A nanobody against an FtsZ C-terminal domain-containing protein

The binder covers a helix, a neighbouring strand and the N-terminal stretch of its target, an FtsZ C-terminal domain-containing protein from Arcobacteraceae. Every structure and binding outcome here is computed, with nothing measured.

Target: MNENIIVDDADYKTILSKGGRVERFSGSFHNNDSEESVLKPIMNDLKYAKGLLVKFTLSNEDLSLGDIEKFMIKINEITNKDAAIIFGVYYEDLKAGTFKCDILISGLPEN

Starting nanobody: QVQLQESGGGLVQAGGSLRLSCAASGNISSRLIMGWYRQAPGKEREFVAAIFRFGTTKYADSVKGRFTISRDNAKNTVYLQMNSLKPEDTAVYYCASRYRGYWGQGTQVTVSS

Predicted structure:
């Protein structure tokens, strides 16, 4: 049973209220891609984040939450332990085996 | 909205066991990650264990094989079973969802030699 996990306005307000520098990341991936390859572009930002909002959009043909759980586990592991983390999960008509990831990172130190 | 309350801490002799509970208000089954952290005097808070919505668990190396995290979504509760306790396990234990940064107030565990 595929069920959306909805991110609402209060979730966005929570993450954006962390202040600091804000970064965004978006990409399309296969569920067999390694955690490291998916997260490589933001690995350092996750260490210093105070807020993290992660939206997964999964192929409704063949993916479920269990197929991408490894990415959530890795994000939890590498993200600043004091950071709030909000996950959203949605389903769309995408190519089989693929998902999109849209991430909002807040509370980063200024450059 | 989730509020978290830890219980089950106390004083125990080395080699003993304790079971911590984390009662949540609100629907804990919608939380993808629940976890336990601990903080000993003079140390930074450290990760102990996490459980994901579908039952995957992760543990700090220092507690693997001795501690077990579980969740009962019907009771809105997360548990930490701590066996073979050592004095170095002495700490305040915190339950956390990371969703919007929610933390419990903590429960003291003291392991005497």
């Amino acid at each position: 049973m595929n069920e959306n996990i909805i991110v609402d306005d209060a979730d966005y307000k929570t993450i954006l209220s962390k202040g600091g520098r804000v970064e965004r990341f978006s990409g399309s991936f296969h569920n067999n891609d390694s955690e490291e390859s998916v997260l490589k572009p933001i690995m350092n930002d996750l260490k210093y984040a105070k807020g993290l909002l992660v939206k997964f959009t999964l192929s409704n043909e063949d993916l479920s939450l269990g197929d991408i759980e490894k990415f959530m586990i890795k994000i939890n592991e590498i993200t600043n332990k004091d950071a709030a983390i909000i996950f959203g999960v949605y389903y769309e008509d995408l190519k089989a085996g693929t998902f999109k990831c849209d991430i909002l990172i807040s509370g980063l130190p200024e450059n | 909205q989730v509020q978290l309350q830890e219980s089950g801490g106390g004083l125990v002799q080395a080699g003993g066991s304790l079971r911590l509970s984390c009662a949540a208000s609100g629907n804990i089954s919608s939380r993808l990650i629940m976890g336990w952290y601990r903080q000993a005097p003079g140390k930074e808070r450290e990760f102990v264990a996490a459980i994901f919505r579908f039952g995957t668990t992760k543990y700090a190396d220092s507690v693997k094989g001795r501690f077990t995290i579980s969740r009962d979504n019907a009771k809105n509760t997360v548990y930490l079973q701590m066996n073979s306790l050592k004095p170095e396990d002495t700490a305040v234990y915190y339950c956390a969802s990371r969703y919007r940064g929610y933390w419990g107030q903590g429960t003291q565990v003291t392991v005497s030699s």

Numbering runs sequentially along each chain, without an antibody scheme. All substitutions are in the nanobody, and each variant is built from and compared with the working design, the best so far.

In the starting design, CDR1 residue L32 rests against target I5 and F87, and CDR2 residue R53 forms a salt bridge with target E3. Could L32F with R53V boost predicted binding?

Result: No, it likely reduces binding. No reliable complex emerges. The larger ring may fit poorly, or the missing charge may matter.

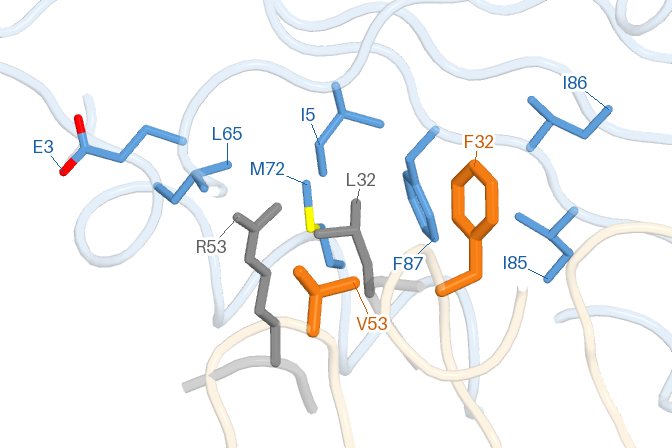
L32F and R53V near target E3, I5 and F87, with old side chains gray, new ones orange and target residues blue. Dashes in these pictures mark polar contacts in a single prediction; only those that persist from model to model count as bonds in the text.

F54 in CDR2 touches target L65. R98 in CDR3 hydrogen-bonds to target N76, N80 and A83, lies against K81, and pairs backbones with I85. What happens to binding in the F54K, R98P variant?

Result: It likely falls sharply, and the pose becomes uncertain. Proline lacks both arginine's polar tip and a backbone NH, while lysine puts charge beside a hydrophobic residue. Either could be responsible.

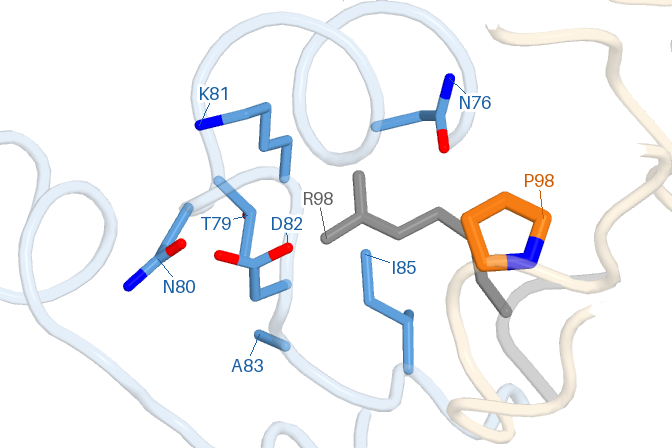
R98P overlaid on the earlier pose, near target N76, N80, A83 and I85.

In CDR3, Y99 hydrogen-bonds to target D11 and leans on I86, while G101 grazes target A84. Does the Y99N, G101S variant lose predicted affinity?

Result: Yes, a large loss is predicted, with no dependable pose. Asparagine may be too short and polar to replace the ring, though serine could contribute.

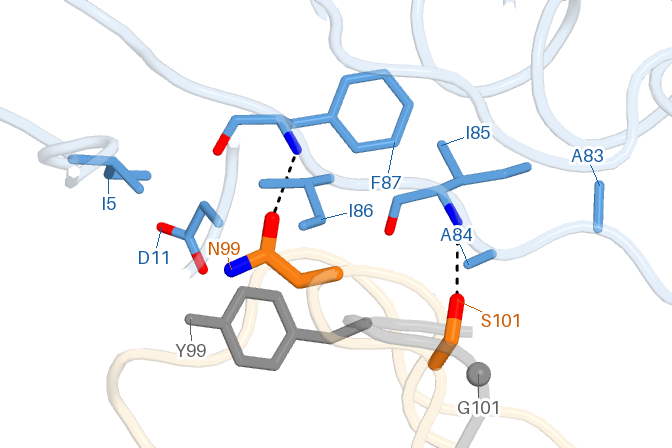
Y99N and G101S near target D11, A84 and I86.

F52 in CDR2 lies against target E69 and I73, and R53 still pairs with target E3. Is the F52L, R53K variant expected to keep, gain or lose binding?

Result: It is likely to gain binding, and becomes the working design. L52 keeps the old contacts and adds target M72. The E3 salt bridge disappears, but binder K53 and T56 gain backbone hydrogen bonds to target E69. Smaller leucine may let CDR2 settle against the helix, although the substitutions are not separated.

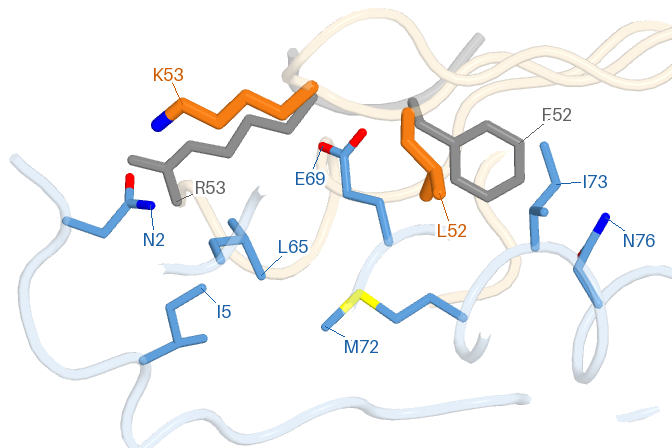
F52L and R53K near target E69, M72 and I73.

In CDR2, T57 brushes target I73, while K58 touches I73 and now forms a salt bridge with target E77. Could T57D with K58Y strengthen predicted binding?

Result: No, it likely weakens binding greatly, leaving no trustworthy pose. Aspartate may be repelled by this acidic helix, or tyrosine may be too bulky.

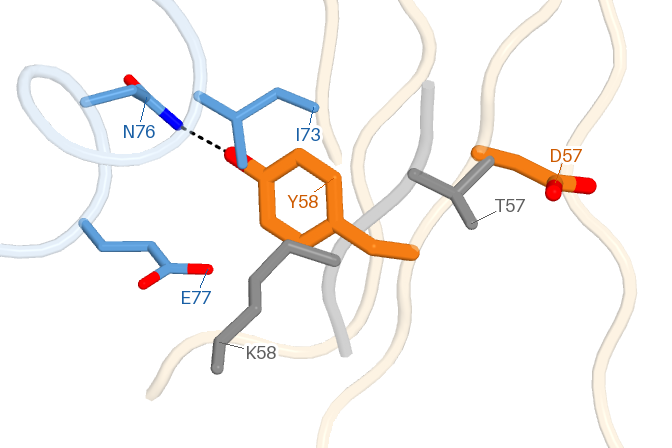
T57D and K58Y near target I73 and E77.

T57 makes only that glancing contact, whereas R98 bonds to the target from the helix end at N76 to the strand at I85. What happens to binding with T57K and R98G?

Result: It likely drops steeply, and the model cannot place the binder reliably. Glycine removes all of R98's side-chain contacts, a plausible cause, though T57K is not tested alone.

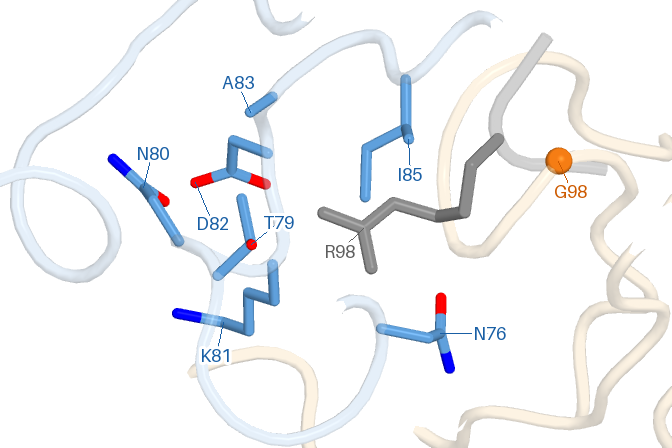
R98G overlaid on the earlier pose, near target N76, N80 and A83.

Two positions along from R98 and its hydrogen-bond network, R100 forms salt bridges with target D8 and D11 and touches A10 and T14. Does the R98P, R100D variant lose predicted affinity?

Result: Yes, much affinity is expected to go, along with any clear pose. Besides proline's drawbacks, aspartate would face the target's aspartates and probably repel them.

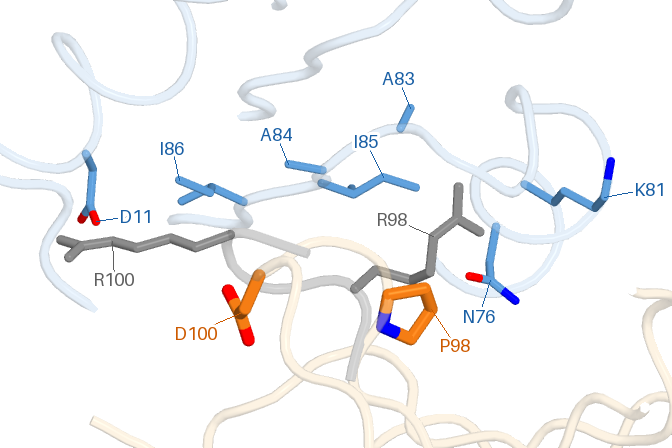
R98P and R100D overlaid on the earlier pose, near target D11, N76 and I85.

L52 sits against target E69, M72 and I73, and R100 pairs with target D8 and D11. Should L52E with R100K keep, gain or lose binding?

Result: It is likely to lose a great deal, with no convincing complex. Glutamate would bring negative charge into a largely hydrophobic contact beside E69. Lysine keeps the positive charge but may bridge the aspartates less well.

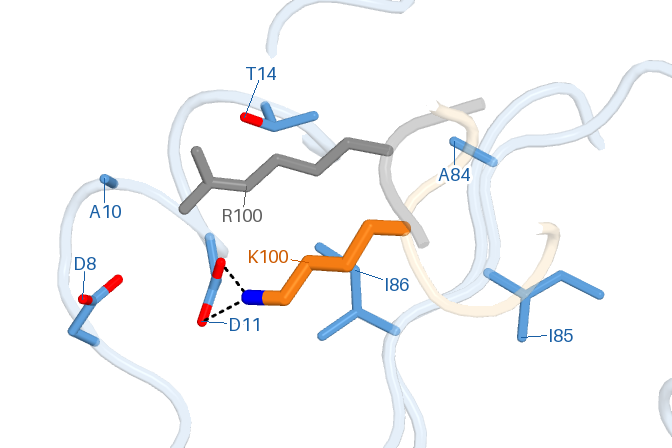
R100K near target D8, A10, D11 and T14.

L32 touches target I5, and T57 skims target I73. Could L32E with T57G improve predicted binding?

Result: No, it likely reduces binding severely, and the pose is unresolved. A carboxylate probably suits the hydrophobic surface around I5 poorly, and glycine may loosen CDR2.

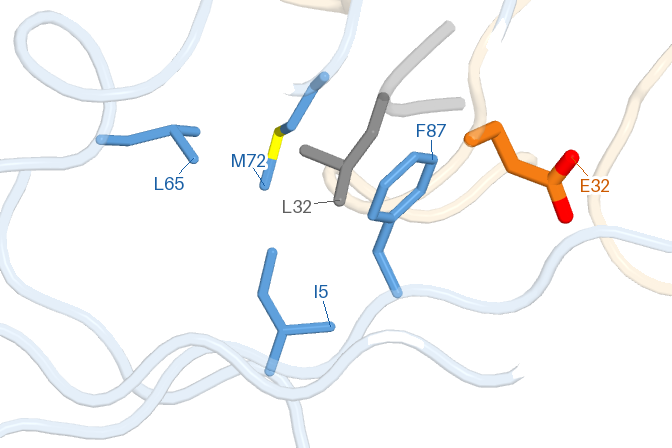
L32E near target I5, L65, M72 and F87.

In CDR2, A50 contacts target I73, while T56 hydrogen-bonds to target E69 and also touches I73. What happens to binding in the A50L, T56K variant?

Result: It likely goes far down, without a reliable pose. Both replacements are larger and may crowd the helix, and lysine lacks threonine's hydroxyl.

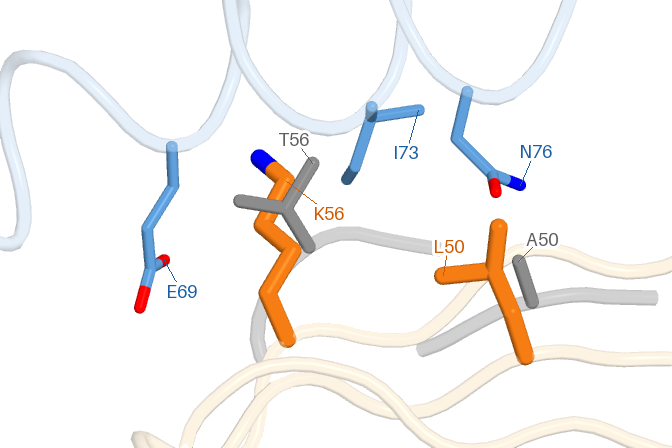
A50L and T56K near target E69, I73 and N76.

K58 meets target I73 and E77, and R98 donates hydrogen bonds to the target backbone at N76, N80 and A83. Does the K58Y, R98M variant lose predicted affinity?

Result: Yes, the predicted loss is large and no pose is dependable. Methionine is long but cannot replace arginine's hydrogen bonds. K58Y has also appeared in another weakened variant, so the blame may be shared.

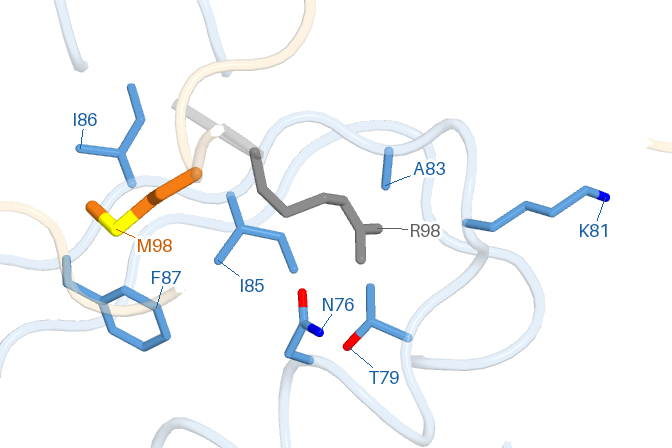
R98M overlaid on the earlier pose, near target N76, K81, A83 and I85.

I33 in CDR1 rests on target N76 and F87, and K58 touches target I73 and pairs with E77. Would you expect I33L with K58S to keep, gain or lose binding?

Result: It is likely to gain substantially, and becomes the working design. L33 keeps the same partners, S58 touches I73 and E77 without a salt bridge, and binder L32 now reaches target M72. That salt bridge appears dispensable. A closer fit may explain the gain, but neither substitution can take sole credit.

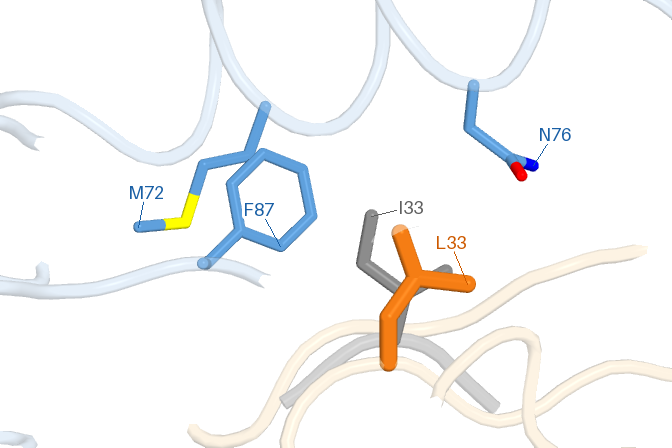
I33L near target M72, N76 and F87.

S30 in CDR1 has no lasting target contact, and G101 only grazes target A84. Could S30A with G101L boost predicted binding?

Result: Yes, it likely boosts binding, and both substitutions are carried forward. L101 lies against target A83 and A84, while A30 still makes no steady contact. Binder R98 gains hydrogen bonding to the target N76 backbone, and R100 loses some contact with target D11. Leucine covering the alanines is the likelier explanation, though it is not isolated.

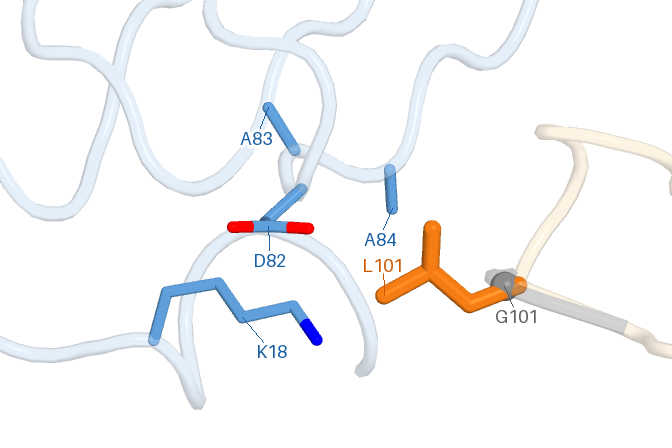
G101L near target K18, D82, A83 and A84.

Y99 hydrogen-bonds to target D11, touches I86 and pairs backbones with I85, while R100 bridges target D8 and D11. What happens to binding with Y99V and R100W?

Result: It likely goes down markedly. V99 keeps only I86, and W100 lies against target D11, T14 and I86 without salt bridges. Binder S58 gains a hydrogen bond to target E77, but I28 loses target I5. Nonpolar contact apparently cannot replace the polar bonds at this acidic patch.

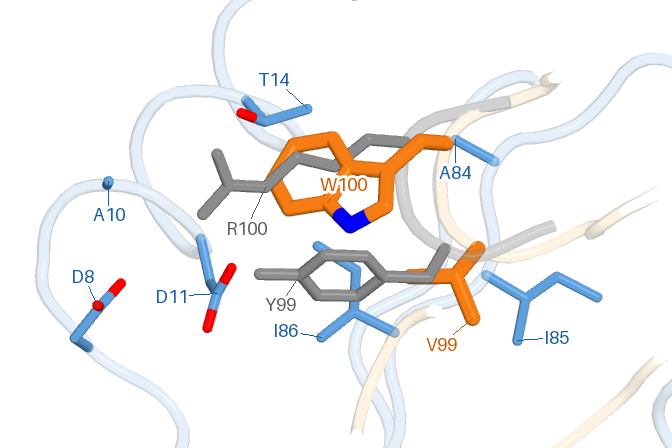
Y99V and R100W near target D8, D11, T14 and I86.

L52 touches target E69, M72 and I73, and L101 covers target A83 and A84. Does the L52F, L101G variant, restoring both starting residues, lose predicted affinity?

Result: Yes, a large loss is expected. F52 touches the same residues, but binder K53 and T56 lose their backbone hydrogen bonds to target E69, and S58 loses target I73. G101 scarcely reaches A84. This supports the earlier leucines as a pair, and suggests that the ring holds CDR2 off the helix.

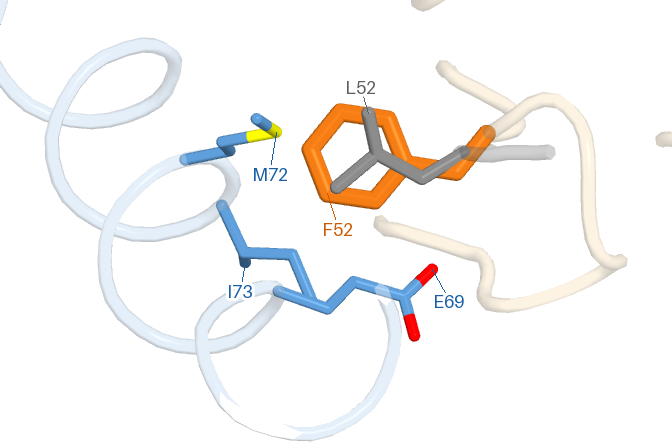
L52F near target E69, M72 and I73.

L32 now nestles among target I5, L65, M72 and F87, and L33 meets target N76 and F87. Is the L32M, L33Y variant expected to keep, gain or lose binding?

Result: It is likely to lose heavily, with no credible pose. Tyrosine may overfill the space, or methionine may fit less snugly than leucine.

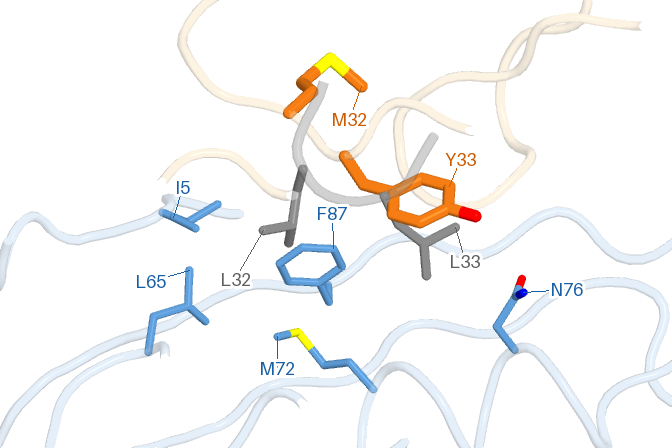
L32M and L33Y near target I5, M72, N76 and F87.

The best design overall carries S30A, I33L, F52L, R53K, K58S and G101L. Its interface is confidently modelled, and it is predicted to bind far better than the start.

Final nanobody: QVQLQESGGGLVQAGGSLRLSCAASGNISARLLMGWYRQAPGKEREFVAAILKFGTTSYADSVKGRFTISRDNAKNTVYLQMNSLKPEDTAVYYCASRYRLYWGQGTQVTVSS

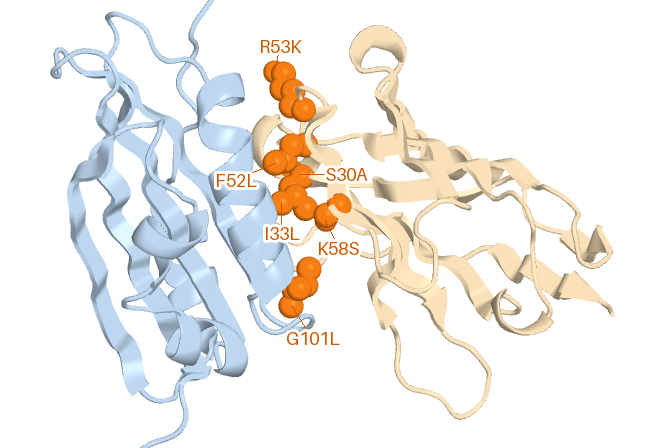
The final complex, with the target pale blue, the binder pale orange and side chains that differ from the start as orange spheres.

The predictions favor leucine-sized hydrophobic side chains at binder positions 32, 33 and 52, against target I5, L65, M72, I73 and F87, and leucine at 101 over target A83 and A84. Along the helix they favor a close-fitting CDR2, with T56 bonding to target E69 and small residues at 50 and 58. In CDR3 they favor R98 for the target backbone around N76 to A83, Y99 for target D11 and I86, and R100 for target D8 and D11.

They disfavor replacing those three CDR3 residues, aromatic rings at 32, 33, 52 or 58, and acidic side chains facing hydrophobic or acidic patches. Because the substitutions come in pairs, each single-position preference remains an inference.